Client: The target is Phage related protein, with this sequence: MSNNFNFKEFFNHYETNSTSDDIQRYYLLWKSVIAQAMIDAASNCKKTESLVEKRKAISWLSDCSQDFVHTCILADCDPVYVKNKIQPTLKSLTR

The starting binder is: MSEEEIKEKAIGFIMRLAGADEETQAKKLERMLFIIDQAKSPEEADRVIDLMEEKYRKASEYSKSEEEKREERETVEELIRLLREYRRQR

Modelled complex:
Amino acid sequence: MSNNFNFKEFFNHYETNSTSDDIQRYYLLWKSVIAQAMIDAASNCKKTESLVEKRKAISWLSDCSQDFVHTCILADCDPVYVKNKIQPTLKSLTR
Amino acid sequence: MSEEEIKEKAIGFIMRLAGADEETQAKKLERMLFIIDQAKSPEEADRVIDLMEEKYRKASEYSKSEEEKREERETVEELIRLLREYRRQR
């Protein structure tokens, strides 16, 4: 059983105004980094490689590291808001 | 400065900003350069770099001490200079 990550629902708070396609591509790239981490953290795949990526993703999302904070800022997202939105899911994955 | 030299130095600066491993920061740089390379025009590439500067400066305000904030701002300035040099050499 896997959690299907809904990119649009997760990031609906951060819909951007009309801007150039290049600016939209920039934000999408960084939002996709966060989205991929959520997908990896929620994976139910039992293969060794998938379990390693899951553990890394959970750690990255759970840590208040500068890398997580910087990624959120690059995505034009508030790191506190993002952390609060993902925390219930992370708690269920760690216990 | 060669393209490879620019990339090597930029990875170093990104590592100082984020504190993560080199592989992770090299991927981050690849994404940044990809966006710059795919811009519709040199003017749009410059606008994307200006946005990167704005966001990295904002991120540096999350540091806990004034010394850390100053060091991060200086590092951001150097990173952005390298990105602009990369764009100019395209």
């Amino acid at each position: 059983m896997s959690n299907n990550f809904n990119f649009k629902e997760f990031f609906n708070h951060y819909e951007t105004n009309s801007t150039s396609d290049d600016i939209q591509r920039y934000y999408l790239l960084w939002k996709s980094v966060i989205a991929q981490a959520m997908i990896d953290a929620a994976s139910n795949c039992k293969k060794t490689e998938s379990l390693v990526e899951k553990r890394k993703a959970i750690s990255w999302l759970s840590d208040c590291s500068q890398d997580f904070v910087h990624t959120c800022i690059l995505a034009d997202c508030d790191p506190v808001y993002v952390k609060n939105k993902i925390q219930p899911t992370l708690k269920s994955l760690t216990r | 400065m060669s393209e490879e030299e620019i990339k090597e130095k930029a990875i170093g600066f990104i590592m100082r900003l984020a504190g993560a491993d080199e592989e992770t920061q090299a991927k981050k740089l690849e994404r940044m350069l990809f966006i710059i390379d795919q811009a519709k025009s040199p003017e749009e590439a410059d606008r994307v770099i200006d946005l990167m500067e704005e966001k990295y400066r904002k991120a540096s305000e999350y540091s806990k001490s004034e010394e850390e904030k100053r060091e991060e701002r200086e590092t951001v300035e150097e990173l952005i200079r390298l990105l602009r040099e990369y764009r100019r050499q395209r």

Consultant: All structures and binding outcomes here are computed predictions, not assay measurements.

Client: If we swap in V48R, A59Y and Y62V on binder helix 3, does the binder hold the target any differently?

Consultant: Yes, it is predicted to lose hold, so the starting design remains the incumbent. Y62 lies against target V69, I73 and P79, while valine keeps no steady contact. Y59 adds target V69. R48 trades target D22 for Y26 but brings its positive charge near target R25, and the binder shifts. Repulsion and the lost ring may both contribute.

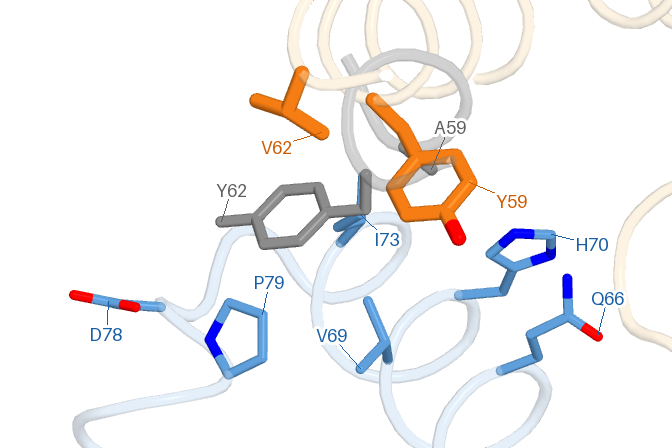
A59Y and Y62V near target V69, H70, I73 and P79, with old side chains gray, new ones orange and target residues blue. Dashes in these pictures mark polar contacts in a single prediction; a bond that most other predictions lack is treated as absent in the text.

Client: I need a binder at least as good as the incumbent. Does I35Y with A59L clear that bar?

Consultant: No, it is predicted to fall far short. I35, on helix 2, rests against target Y26 and L29, and A59 against target H70 and I73. Larger side chains may crowd these spots, but the variant cannot be placed reliably, so its contacts are unknown.

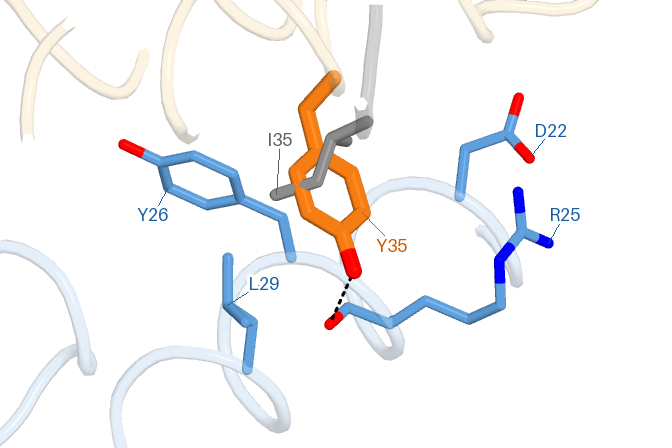
I35Y beside target D22, R25, Y26 and L29.

Client: What's the verdict on L17M with Y62L?

Consultant: Unfavourable, with weaker predicted binding and no dependable placement. L17, on helix 1, only grazes target Q66 and H70. Losing the Y62 ring from target V69, I73 and P79 seems the likelier cause, though this step doesn't separate the mutations.

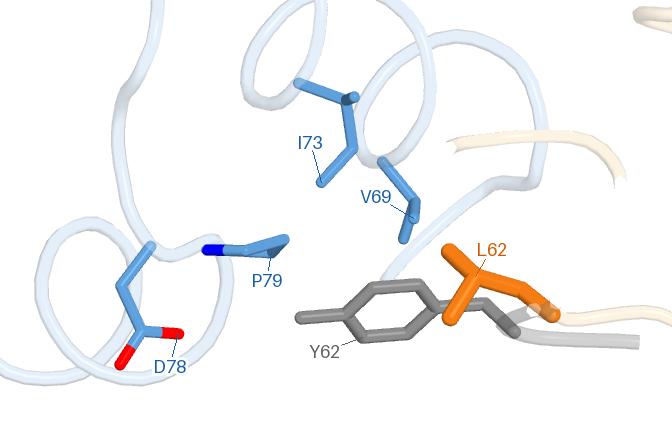
Y62L beside target V69, I73, D78 and P79.

Client: Would V48I with K58I bind better or worse than the incumbent?

Consultant: Better, by prediction, and both helix 3 mutations are carried forward. Position 48 moves from target D22 to the ring of Y26, a natural partner for isoleucine. I58 keeps the lysine's contact with target I73, without the charge. Elsewhere, binder Y56 gains target H70, while A20 and K55 lose packing against target D67 and D76, respectively. A better nonpolar match at either mutated site could explain the gain.

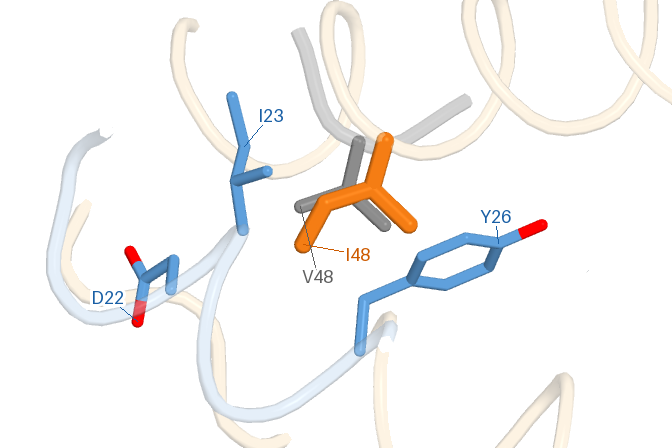
V48I beside target D22, I23 and Y26.

Client: If we swap in F34Y and R81A, does the hold change?

Consultant: Not really; predicted binding is about the same, and neither is kept. These positions, on helices 2 and 4, make no lasting target contact before or after, which probably explains the tolerance.

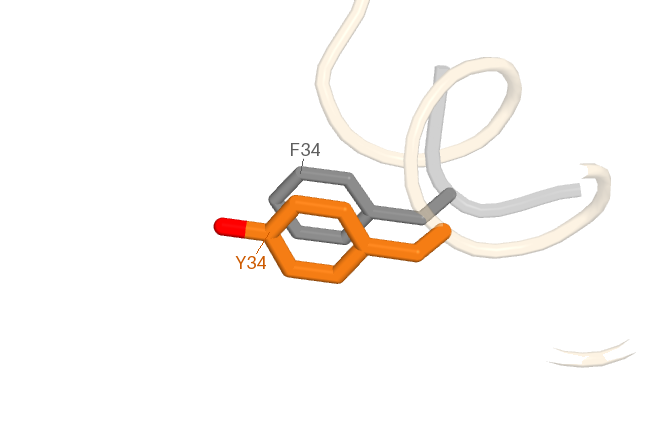
F34Y, with no target residue close enough to draw.

Client: Does a variant with R31L, M32Y and Y56D at least match the incumbent?

Consultant: No, it falls far short in the prediction, with no trustworthy bound arrangement. On helix 2, R31 lies along target L29, W30 and V33, and M32 meets W30. On helix 3, Y56 covers target H70 and L74. Tyrosine might crowd the target's tryptophan, and aspartate would put a charge beside its leucine.

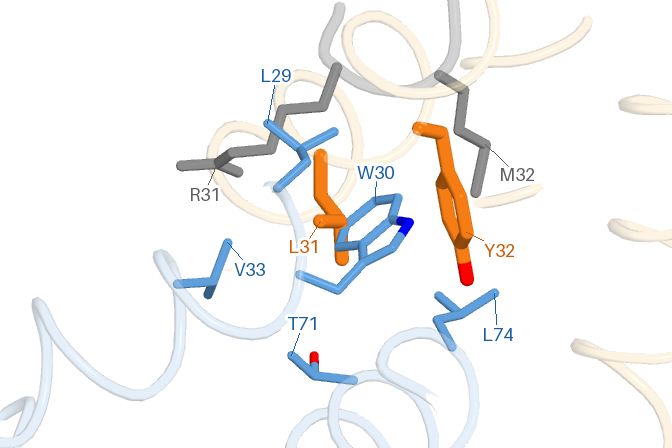
R31L and M32Y overlaid on the incumbent's pose, near target L29, W30 and V33.

Client: What's the verdict on K28R, K40F and Y62S?

Consultant: Unfavourable, with much weaker predicted binding. K28, on helix 2, leans on target W30 and forms a salt bridge with D67. Loop residue K40 has a backbone hydrogen bond to target D22. Serine removes the Y62 ring from its nonpolar patch. The new geometry is uncertain, so no single mutation can take the blame.

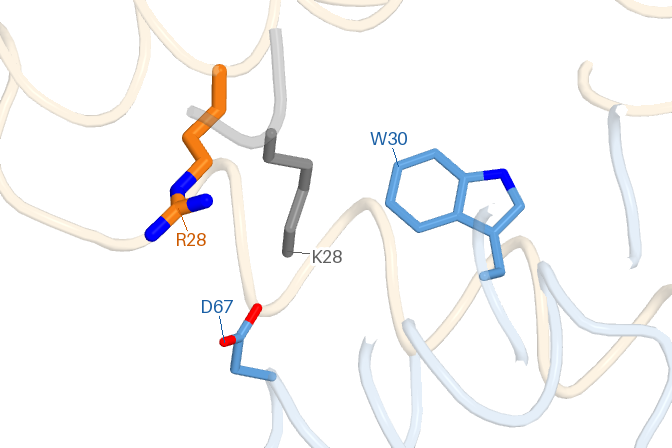
K28R overlaid on the incumbent's pose, near target W30 and D67.

Client: Would Y56Q alone bind better or worse than the incumbent?

Consultant: Far worse, as modelled. Glutamine hydrogen-bonds to target H70 but gives up the tyrosine's packing against H70 and L74. Binder K40 also loses its bond to target D22, and new contacts from binder A18 and A20 around target D67 don't compensate. This suggests that position 56 needs a broad ring more than a polar link.

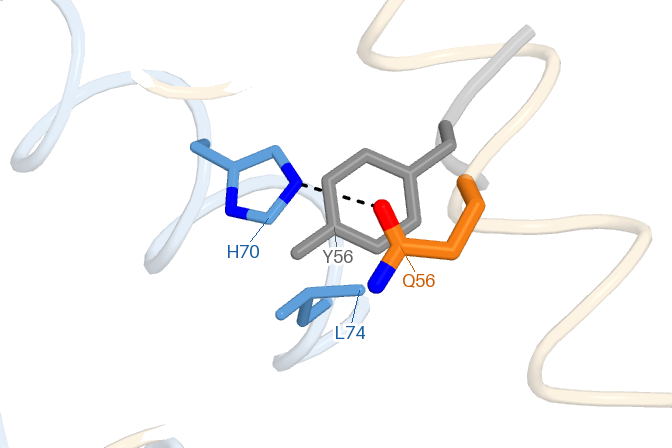
Y56Q beside target H70 and L74.

Client: If we swap in I35L, does the binder hold on any differently?

Consultant: Yes, it is predicted to hold on better, and I35L joins the incumbent. Leucine keeps target Y26 and L29 and also reaches W30. It is the same size as isoleucine but branches farther from the backbone, so shape probably makes the difference. Around target D22, binder R47 gains a salt bridge and I48 a contact, while K40 loses its backbone bond.

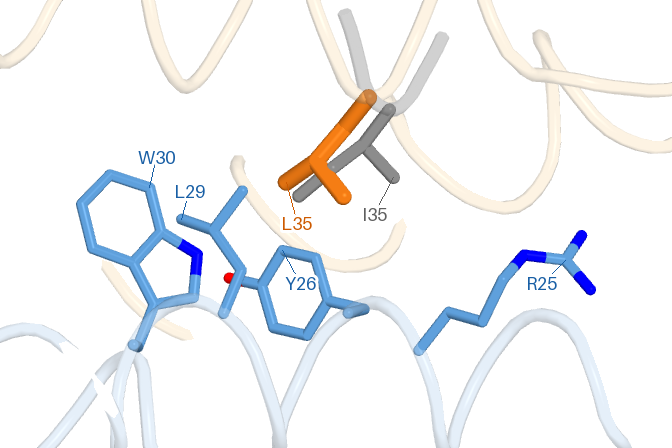
I35L beside target R25, Y26, L29 and W30.

Client: I need something at least as good as that. Does R31L clear the bar?

Consultant: Yes, it matches in predicted binding, though it isn't adopted. Leucine retains target W30 but lets go of L29 and V33. Among other adjustments, binder L35 and Q38 pick up target R25, and the R47 salt bridge disappears. Arginine thus seems dispensable here, which points to M32Y or Y56D in the earlier step that included R31L.

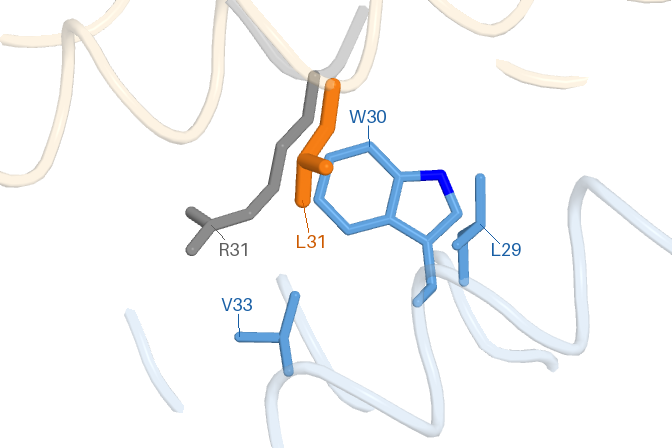
R31L beside target L29, W30 and V33.

Client: What's the verdict on L35W, M52V and E72Q?

Consultant: Unfavourable, with a large drop in predicted binding. W35 touches target R25, Y26 and L29 but misses W30. On helix 3, the shorter V52 hardly reaches target Y26, where methionine sits snugly. On helix 4, Q72 loses the glutamate's hydrogen bond to target H70. Any of these losses could outweigh the contacts gained at target D67.

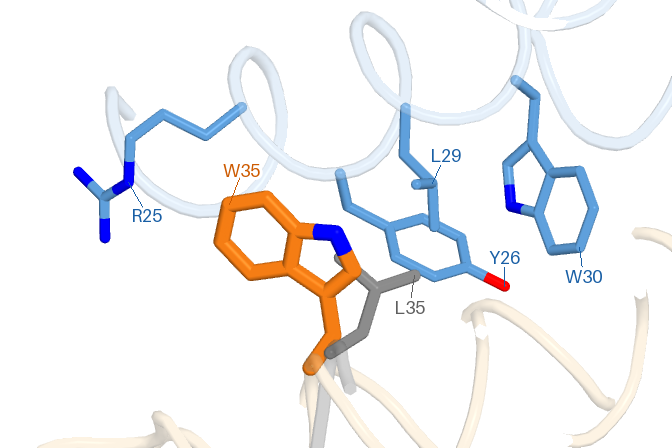
L35W beside target R25, Y26, L29 and W30.

Client: Would K28E, R31N and M32I together bind better or worse than the incumbent?

Consultant: Far worse, the prediction says, and the binder has no reliable position. All three original helix 2 residues touch target W30. K28E also turns the positive partner of target D67 into a like charge, so repulsion plausibly adds to disturbed packing.

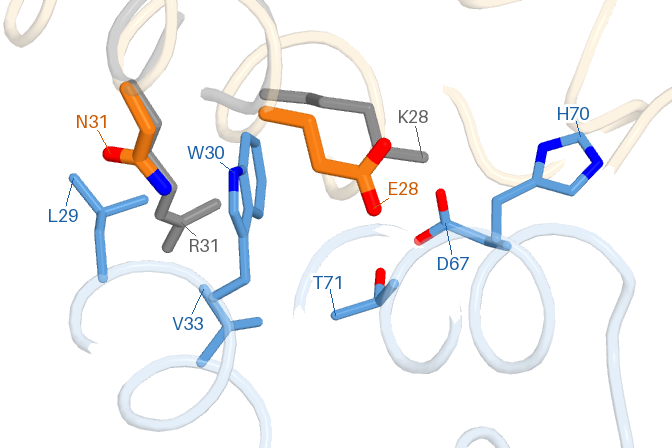
R31N and K28E overlaid on the incumbent's pose, near target L29, W30, V33 and D67.

Client: If we swap in L17S, K28Y and L35I, is the hold any different?

Consultant: Yes, the predicted hold is much weaker, and the new contacts can't be read with confidence. In the incumbent, L17 has a backbone hydrogen bond to target Q66. Tyrosine at 28 cannot reproduce the salt bridge to target D67, and L35I undoes an earlier gain. Both are plausible costs, while the serine's share is unclear.

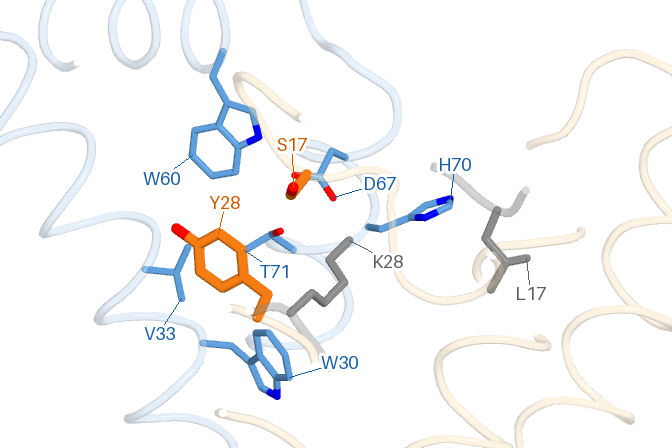
K28Y and L17S overlaid on the incumbent's pose, near target W30, D67 and H70.

Client: With the incumbent as the bar, do L35S, R47K and V76I clear it?

Consultant: No, the variant is predicted to fall short. Small, polar S35 keeps target Y26 but loses L29 and W30. K47, on helix 3, drops the salt bridge to target D22 despite keeping the charge. Position 76, on helix 4, has no steady target contact either way. Lost nonpolar packing is my main suspect, though hydrogen bonds also change elsewhere.

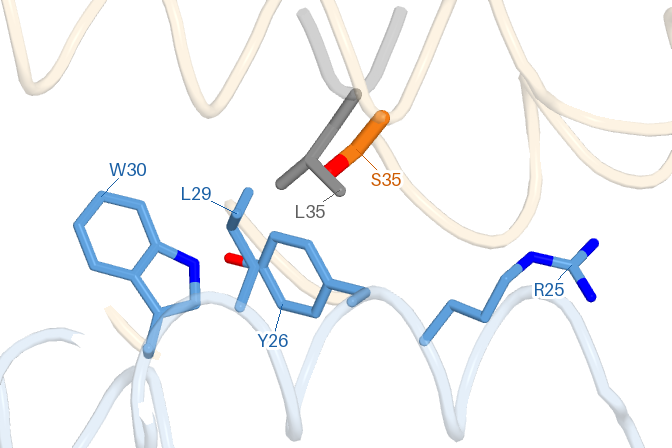
L35S beside target R25, Y26, L29 and W30.

Client: What's the verdict on A18S, T24I and Q38N?

Consultant: Favourable: predicted binding improves, and all three are kept. On helix 1, S18 retains the alanine's contact with target D67, adds a backbone-to-backbone hydrogen bond there, and hydrogen-bonds to target H70. On helix 2, N38 makes a backbone hydrogen bond to target R25, which glutamine only brushes, while position 24 skims target D67 before and after. Binder R47 and I48 leave target D22 as K40 regains it. The added hydrogen bonds may explain the gain, but no mutation is tested alone.

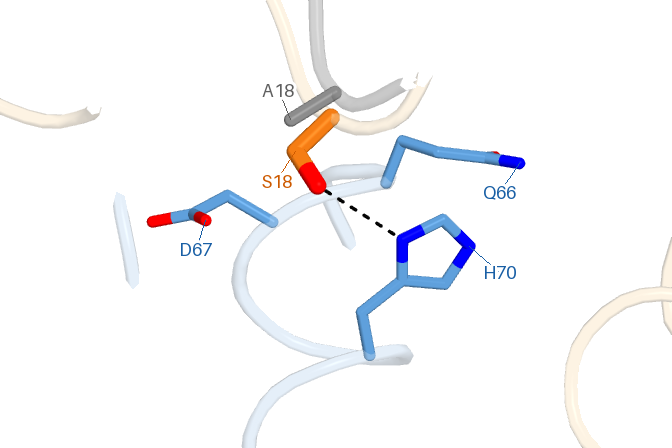
A18S beside target Q66, D67 and H70.

Client: Would L35E bind better or worse than the incumbent?

Consultant: Far worse in the prediction, with no credible bound position. L35 nestles among target R25, Y26, L29 and W30. Burying a carboxylate in that largely nonpolar site probably costs more than any attraction to the target's arginine could repay.

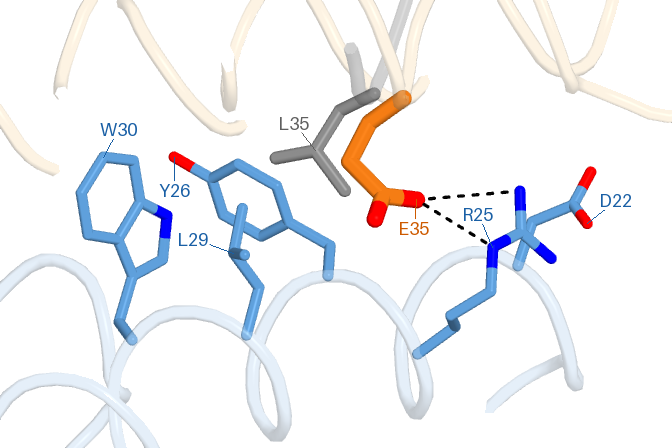
L35E beside target D22, R25, Y26, L29 and W30.

Client: Which design is best overall?

Consultant: The one carrying A18S, T24I, I35L, Q38N, V48I and K58I, which is predicted to bind far better than the start, with a confidently modelled interface: MSEEEIKEKAIGFIMRLSGADEEIQAKKLERMLFLIDNAKSPEEADRIIDLMEEKYRIASEYSKSEEEKREERETVEELIRLLREYRRQR

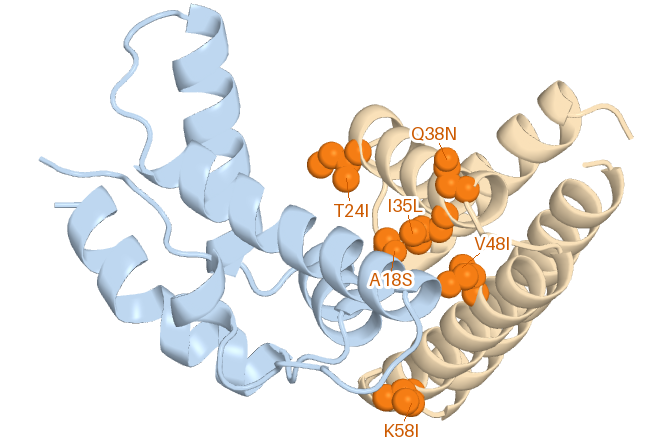
The final complex, with the target pale blue, the binder pale orange and side chains that differ from the start as orange spheres.

Client: What does this target want from a binder?

Consultant: The predictions favour well-fitted nonpolar side chains on two patches. Binder M32, L35, I48, L51 and M52 cover the patch around target Y26, L29 and W30. Binder Y56, I58, A59 and Y62 cover the one around target H70, I73 and L74. Single mutations give the clearest support to leucine at 35 and tyrosine at 56. The case for a small residue at 59 and a ring at 62 rests on combined mutations.

Around that core, the favoured design pairs K28 and K55 with target D67 and D76, and uses short polar residues at 18 and 38 for hydrogen bonds. Binder positions 31, 34 and 81 tolerate the neutral swaps R31L, F34Y and R81A. The predictions argue against a negative charge at 35 or trading the ring at 56 for a flexible polar group. Less firmly, they argue against tiny or bulky aromatic residues at 35, and against replacing the lysine at 28.